A binder for this site on the death effector domain (DED) of rat death effector domain-containing protein faces a mixed surface. Exposed hydrophobic side chains lie among arginines, aspartates and glutamines, so covering the oily patches risks burying polar groups without partners.

The target sequence is: SLHRMFDIVGTHLTHRDVRVLSFLFVDVIDDHERGLIRNGRDFLLALERQGRCDESNFRQVLQLLRIITRHDLLPYVTL

The starting binder, a nanobody (VHH), is: QVQLQESGGGLVQPGGSLRLSCAASGFTLSDYAMGWVRQAPGEGREWVSAIRGSGGRTYYADSVKGRFTIARDNVKNTLYLLMDSLKSDDTAVYYCARITIPGGPSGEIYTYWGQGTQVTVSS

Structure prediction before any mutation:
């Protein structure tokens, strides 16, 4: 399911990964909400709240993983 | 049409300083979030700094905070990274980046990259 994927991928995202991901959203997630993002799961939930991913659409998650060069995590998103 | 051209890299001794420049064309630099990303040999990319669109807010990675300064010159449409107190760990190719996150959930997320400029801090 979606939230199981968030748990798996979120656990493997490092603190550095999460800071970069939060940074990429500097113009689209307000500073208060960005300040609440402490880990990979928090970031992925923030994407879901914006409607950027759901049970049938992980395109933006895949694009972000490629941008931060975490190609090793792509298989966890695709099934 | 979107182009980012970095310059200003080079060889410097530890403790030295450099100013990197990123000339932007095909867009107005101040309309976007802009950043600097570095990549050392055999390592992933590390976002070192960014500056928000019109508000001019800045972000720095912990590894460079207090030593690096990001700046924009909107007249020259140029982004800068002022690097002070350089260390061997700062050796990397430095890329200028434009961050494009679509407003809606169905668009694509892009980061546009320059060609990079090499910074080498020789001990």
């Amino acid at each position: 399911s979606l939230h199981r994927m968030f748990d798996i991928v979120g656990t493997h995202l490092t603190h550095r990964d999460v800071r970069v991901l939060s940074f990429l959203f500097v113009d689209v997630i307000d500073d208060h909400e960005r300040g609440l993002i402490r880990n990979g799961r928090d970031f992925l939930l923030a994407l879901e709240r914006q409607g950027r991913c759901d049970e049938s659409n992980f395109r933006q998650v895949l694009q972000l993983l490629r941008i931060i060069t975490r190609h090793d995590l792509l298989p966890y998103v695709t099934l | 049409q979107v182009q980012l051209q970095e310059s200003g890299g080079g060889l410097v001794q530890p403790g030295g300083s450099l100013r990197l420049s990123c000339a932007a064309s095909g867009f107005t630099l101040s309309d976007y979030a802009m950043g600097w990303v570095r990549q050392a040999p055999g390592e992933g990319r590390e976002w070192v700094s960014a500056i928000r669109g019109s508000g001019g807010r800045t972000y720095y990675a912990d590894s460079v905070k207090g030593r690096f300064t990001i700046a924009r010159d909107n007249v020259k449409n140029t982004l800068y990274l002022l690097m002070d107190s350089l260390k061997s760990d700062d050796t990397a190719v430095y890329y200028c980046a434009r961050i494009t996150i679509p407003g809606g959930p169905s668009g694509e997320i892009y980061t546009y990259w320059g060609q990079g400029t090499q910074v080498t801090v020789s001990s």

All structures and binding effects described here are computed, not measured. Numbering runs sequentially along each chain, not by an antibody scheme. Each trial mutates the reference, meaning the best binder so far, which is initially the starting nanobody.

## Trial 1: Pro105Tyr

Pro105, in the binder's CDR3 loop, rests against target Gly51 and Arg52, and its backbone hydrogen-bonds to Gln60. What does tyrosine do here?

Predicted binding is weaker. Tyr105 keeps the backbone bond and the Arg52 contact but trades target Gly51 for Gln50. Proline's fit or rigidity may help this loop.

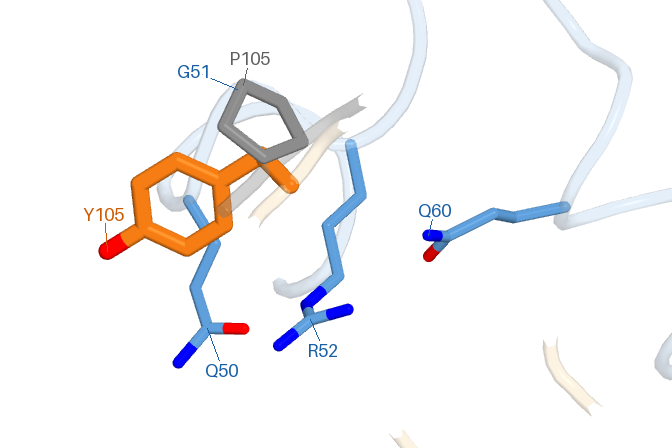
Pro105Tyr, with the old side chain in gray, the new in orange, and target Gln50, Gly51, Arg52 and Gln60 in blue. These views use one predicted model apiece and draw its polar contacts as dashes; the text follows the consensus of the predictions, so the two can differ.

## Trial 2: Glu108Ser

Glu108 in CDR3 forms a salt bridge with target Arg59. What happens when serine removes the charge?

Predicted binding is about the same, and the reference stays. Ser108 hydrogen-bonds to target Arg59 and Gln63, which may make up for the lost bridge.

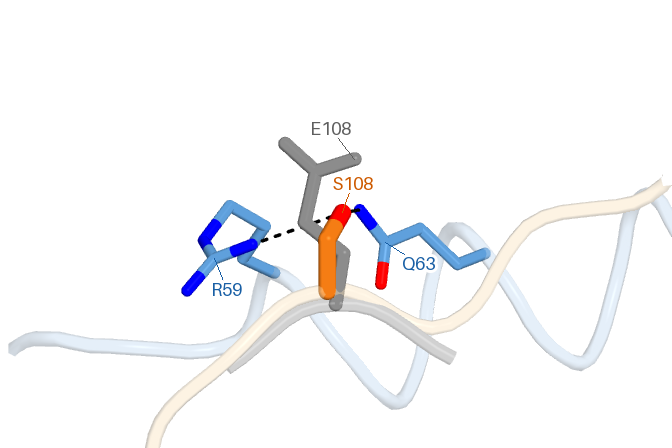
Glu108Ser beside target Arg59 and Gln63.

## Trial 3: Gly107Val and Glu108Asp

The backbone of binder Gly107 hydrogen-bonds to target Gln60, next to Glu108's bridge with Arg59. How do a valine and a shorter acid fare?

They leave predicted binding essentially unchanged and are not kept. Val107 retains the backbone bond, while Asp108 still pairs with target Arg59 and adds a hydrogen bond to Gln63. Preserving both original links probably explains the tolerance.

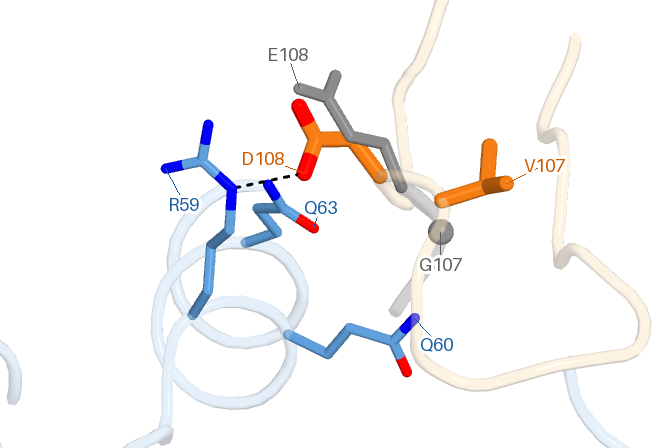
Gly107Val and Glu108Asp with target Arg59, Gln60 and Gln63.

## Trial 4: Pro105Tyr and Glu108Ser

Binder Pro105 lies against target Gly51 and Arg52, and Glu108 pairs with Arg59. What comes of combining tyrosine and serine at these positions?

Predicted binding roughly matches the reference, which stays. Tyr105 now touches target Gln50, Gly51 and Arg52, and Ser108 hydrogen-bonds to Arg59 and Gln63. Serine seems to offset the cost of tyrosine, perhaps by letting the loop settle differently.

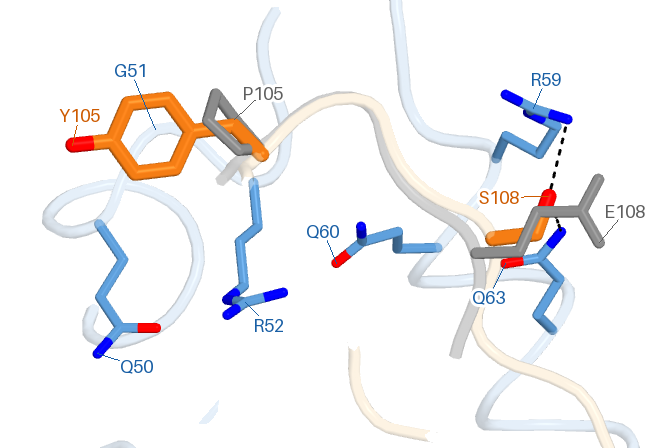
Pro105Tyr and Glu108Ser with target Gln50, Gly51, Arg52, Arg59, Gln60 and Gln63.

## Trial 5: Pro102Phe

Pro102 in CDR3 makes a backbone hydrogen bond to target Arg52. What follows from a phenylalanine here?

The mutation weakens predicted binding. Phe102 finds no lasting contact, and the backbone bond disappears. Proline may help hold the main chain where the target's arginine can reach it.

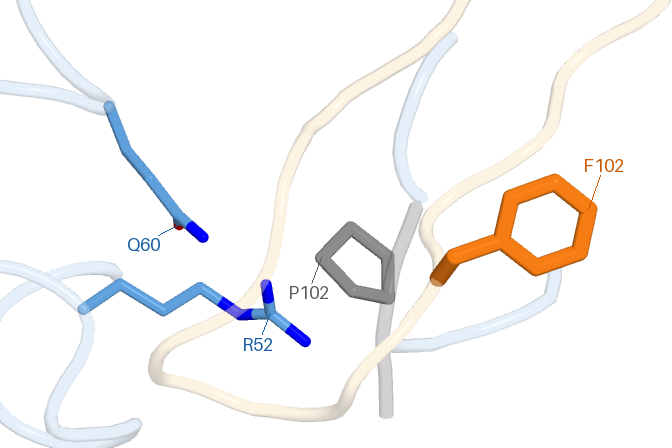
Pro102Phe near target Arg52 and Gln60.

## Trial 6: Ile99Met

Ile99, early in CDR3, sits against target Leu24. How does the longer, more flexible methionine compare?

Predicted binding comes out weaker. Met99 still touches Leu24, but contacts shift elsewhere: binder Ala50 leaves target Phe23, and binder Arg52 leaves Val26. The extra reach may disturb how the nanobody sits on this hydrophobic patch.

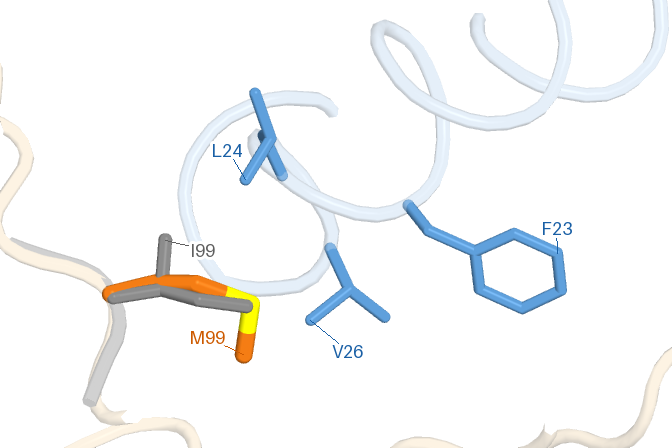
Ile99Met with target Phe23, Leu24 and Val26.

## Trial 7: Arg52Lys and Pro102Glu

The binder's Arg52, in CDR2, touches target Val26 and forms a salt bridge with Asp27, while Pro102 bonds to the target's own Arg52. What do lysine and glutamate bring?

Little changes in predicted binding, so neither is adopted. Lys52 touches Val26 and Asp27 without the bridge. Glu102 preserves the backbone bond, possibly because an acid is comfortable beside the target's arginine.

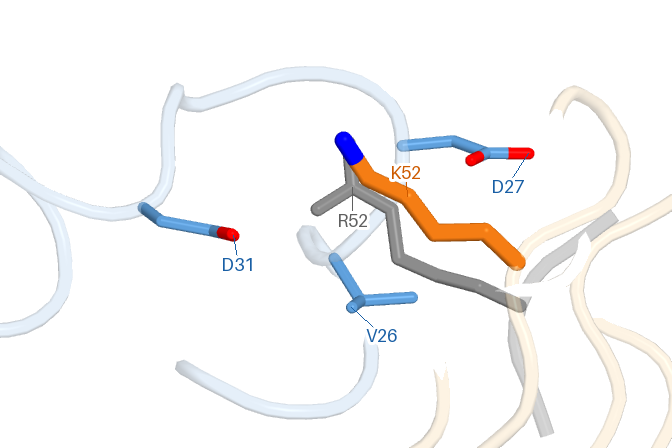
Arg52Lys with target Val26, Asp27 and Asp31.

## Trial 8: Arg52Trp and Tyr59Leu

In CDR2, Arg52 meets target Val26 and Asp27, and Tyr59 leans on Phe23. What if both become more hydrophobic?

Predicted binding is probably weaker. Trp52 spreads over target Phe23, Leu24, Val26 and Asp27, with a hydrogen bond replacing the salt bridge, and Leu59 touches Val20 and Phe23. CDR3 loses some packing, so broader coverage here may cost fit elsewhere, though neither mutation is tested alone.

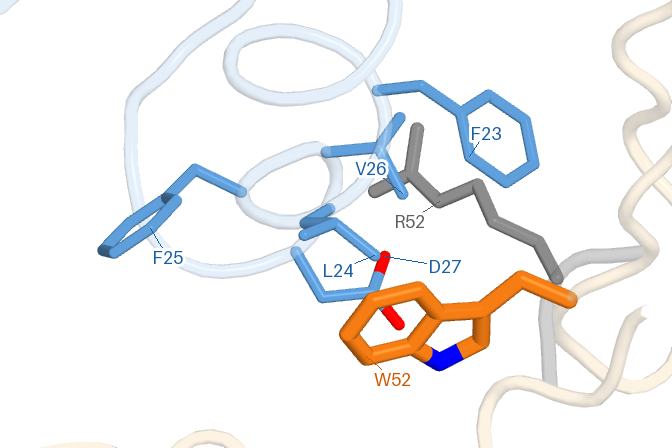
Arg52Trp, with the old binder overlaid on the new pose, near target Phe23, Leu24, Phe25, Val26 and Asp27.

## Trial 9: Glu108Asn and Ile109Gln

Binder Glu108 pairs with target Arg59, while Ile109 nestles against Gln60 and Leu64 and bonds through its backbone to Gln63. What is the effect of two neutral amides?

Predicted binding is far weaker. The nanobody cannot be placed reliably, so no new contacts can be read. Since position 108 tolerates serine and aspartate, the likelier cause is losing the hydrophobic side chain at 109, although this pair does not isolate it.

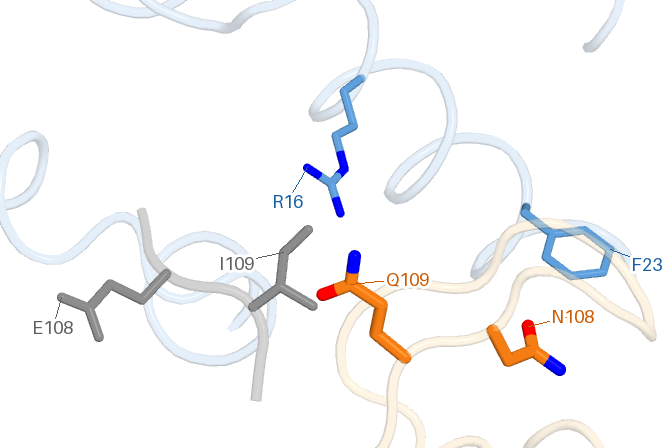
Glu108Asn and Ile109Gln, with the old binder overlaid on the new pose and target Arg16 and Phe23 drawn.

## Trial 10: Pro102Lys and Ile109Val

Binder Pro102 bonds to target Arg52, and Ile109 contacts Gln60, Gln63 and Leu64. How do a lysine and a smaller hydrophobic residue perform?

The pair probably weakens predicted binding. Val109 keeps those partners and adds target Ile67, but Lys102 loses the backbone bond and has no stable partner. Repulsion from target Arg52 is plausible, though valine may also contribute.

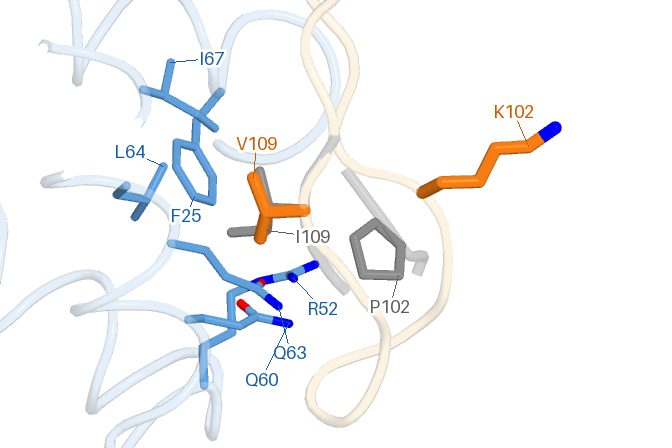
Pro102Lys and Ile109Val with target Phe25, Arg52, Gln60, Gln63, Leu64 and Ile67.

## Trial 11: Tyr59Val and Ile99Leu

Binder Tyr59 and Ile99 cover target Phe23 and Leu24, respectively. What happens with valine and leucine in their places?

The result is weaker predicted binding. Val59 only grazes target Val26, and Leu99 contacts Phe23 instead of Leu24. Either the lost aromatic packing or the altered shape at 99 could be responsible.

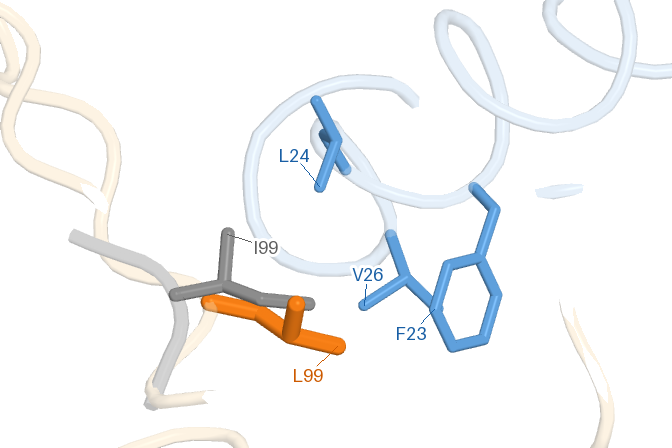
Ile99Leu with target Phe23, Leu24 and Val26.

## Trial 12: Tyr59Asp and Gly104Glu

Binder Tyr59 lies on target Phe23, while Gly104 in CDR3 just brushes Arg52 and Gln60. What do two added acids do?

Predicted binding holds about level, and the reference stays. Asp59 still touches Phe23 and forms salt bridges with target Arg16 and Arg19, while Glu104 remains peripheral. CDR2 loses its bridges to target Asp27 and Asp31, so gains and losses may cancel.

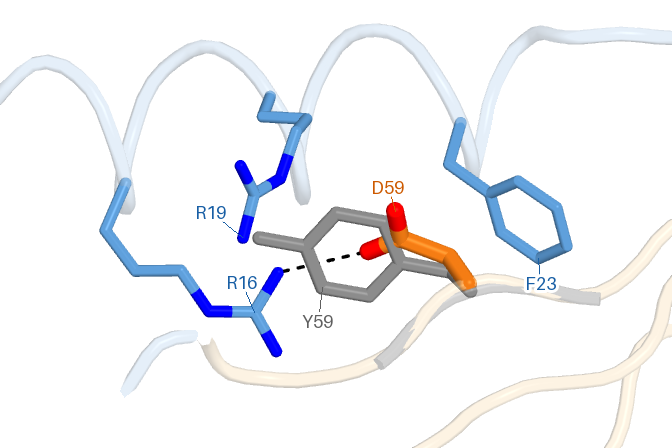
Tyr59Asp, with the old binder overlaid on the new pose, near target Arg16, Arg19 and Phe23.

## Trial 13: Ile99Leu

Binder Ile99 contacts target Leu24. What does leucine, equal in size but branched farther out, do alone?

Predicted binding weakens. Leu99 touches both Phe23 and Leu24, but binder Tyr59 loses target Phe23, and binder Arg52 loses Val26. As with methionine, bulk farther from the backbone may unsettle the surrounding fit.

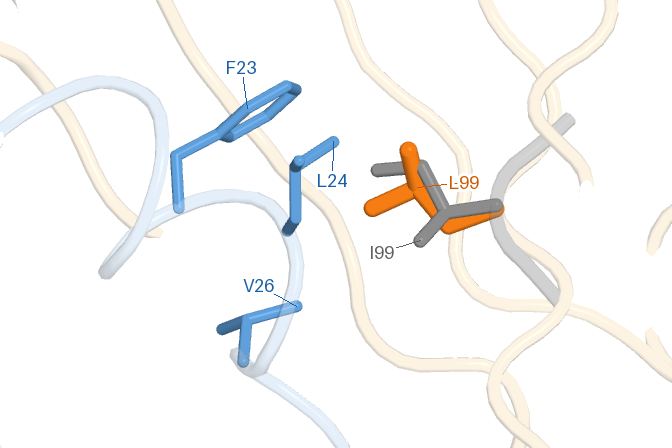
Ile99Leu beside target Phe23, Leu24 and Val26.

## Trial 14: Arg52Lys and Gly104Ser

Binder Arg52 touches target Val26 and pairs with Asp27, while Gly104 skims the target's Arg52 and Gln60. How do lysine and serine fare together?

Predicted binding is stronger, and this design becomes the reference. Lys52 stays against Val26 and Asp27 without the salt bridge, and Ser104 hardly reaches the target. The contacts do not explain the gain, and neither mutation can be credited alone.

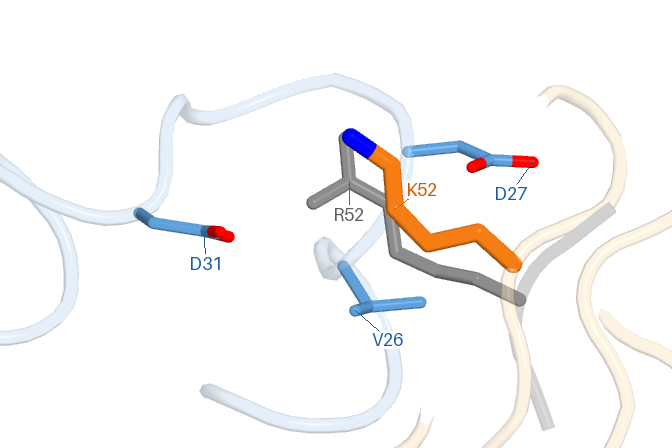
Arg52Lys beside target Val26, Asp27 and Asp31.

## Trial 15: Lys52Val

The reference's Lys52 lies along target Val26 and Asp27. What if it becomes a short, uncharged valine?

Predicted binding is slightly stronger, so Val52 joins Ser104 in the reference. Valine touches target Phe23 and Val26 and leaves Asp27. A compact hydrophobic group probably suits these two nonpolar partners.

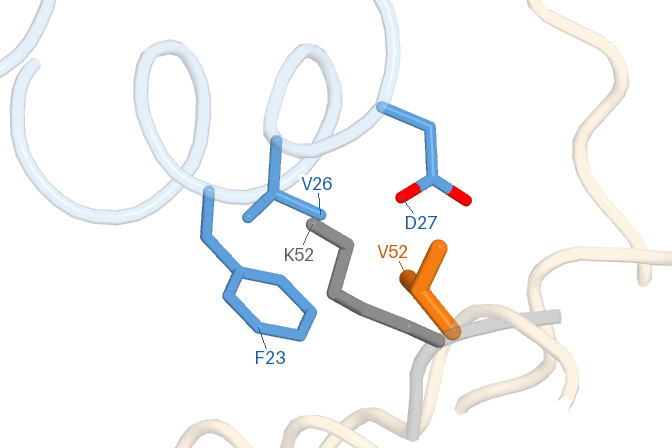
Lys52Val, with the old binder overlaid on the new pose, near target Phe23, Val26 and Asp27.

## Trial 16: Val52Lys and Ile109Leu

Binder Val52 touches target Phe23 and Val26, and Ile109 fits against Gln60, Gln63 and Leu64. What happens when lysine returns alongside a leucine at 109?

This combination gives weaker predicted binding. Lys52 adds contact with target Asp27 and a hydrogen bond to Leu24's backbone, while Leu109 adds Ile67. Undoing valine's slight gain may account for part of the loss, and leucine's different branching for the rest.

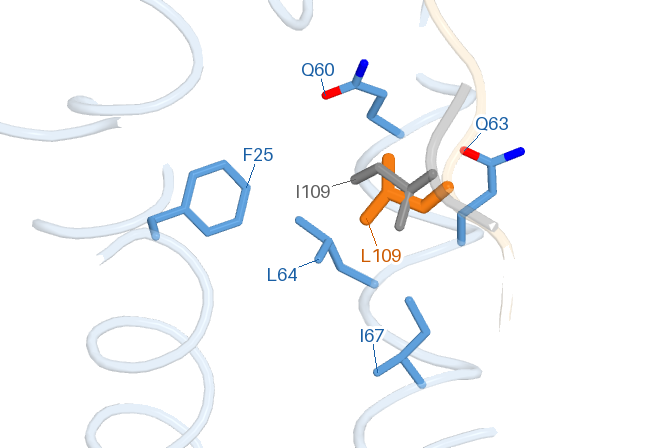
Ile109Leu with target Phe25, Gln60, Gln63, Leu64 and Ile67.

## Trial 17: Val52Lys and Ile99Val

Binder Val52 sits on target Phe23 and Val26, and Ile99 on Leu24. What happens when lysine returns alongside a valine at 99?

This combination gives stronger predicted binding and becomes the reference. Lys52 touches target Val26, Val99 covers Phe23 and Leu24, and the binder's framework gains contacts with Phe23 and Arg16. The design differs from that of trial 14 only by Ile99Val, which points to that mutation. Valine keeps isoleucine's branching next to the backbone with less bulk, perhaps allowing a closer fit.

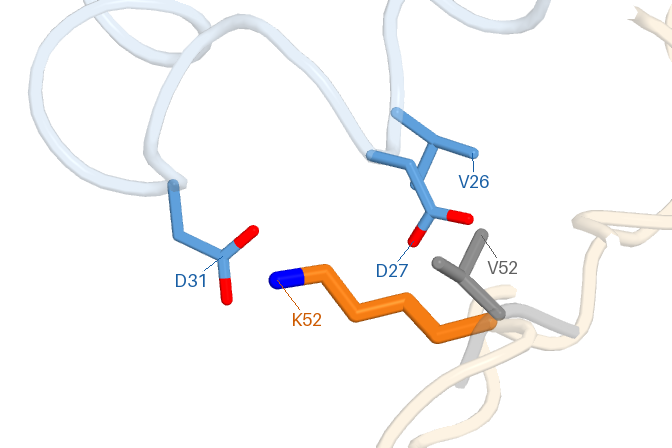
Val52Lys, with the old binder overlaid on the new pose, near target Val26, Asp27 and Asp31.

## What this target wants

The best design carries Arg52Lys, Ile99Val and Gly104Ser, and its predicted binding is far stronger than the starting nanobody's, with a confidently modelled interface.

Its sequence is: QVQLQESGGGLVQPGGSLRLSCAASGFTLSDYAMGWVRQAPGEGREWVSAIKGSGGRTYYADSVKGRFTIARDNVKNTLYLLMDSLKSDDTAVYYCARVTIPGSPSGEIYTYWGQGTQVTVSS

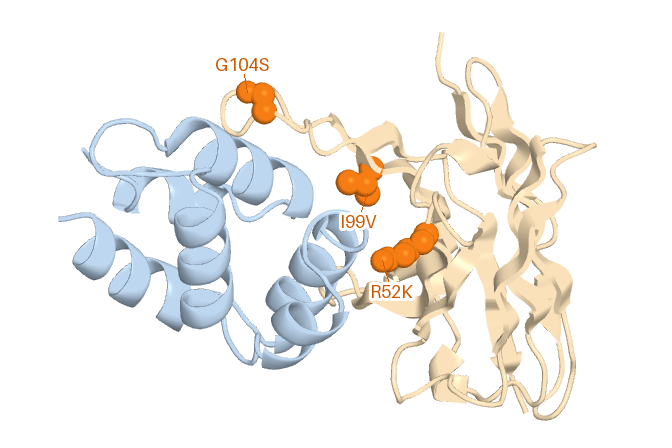
The final complex, with the target in pale blue, the binder in pale orange and the side chains that differ from the start as orange spheres.

The predictions favor compact hydrophobic cover for target Phe23 and Leu24. Binder Val37, Trp47, Ala50 and Ala97 gather on Phe23, Val99 touches both residues, and Ile101 extends the cover to Phe25 and Val28. At position 99, valine is preferred, whereas leucine and methionine weaken predicted binding.

Along CDR3, the predictions favor keeping Ile109 against target Leu64 and Ile67, and preserving the backbone hydrogen bonds from Pro102 to target Arg52, from Pro105 and Gly107 to Gln60, and from Ile109 to Gln63. They argue against phenylalanine at 102 and tyrosine alone at 105. On evidence from paired mutations, lysine at 102 and especially a polar residue at 109 also look unfavorable.

Charged partners complete the modelled interface, with binder Glu43 pairing with target Arg16, and binder Arg57 with Asp31. Binder position 108 accepts either acid or serine, and position 52 does well with lysine or valine against target Val26, needing no salt bridge. Overall, the predictions favor side chains that fit the hydrophobic patches and leave the loop's backbone bonds intact over larger ones that merely touch more of the target.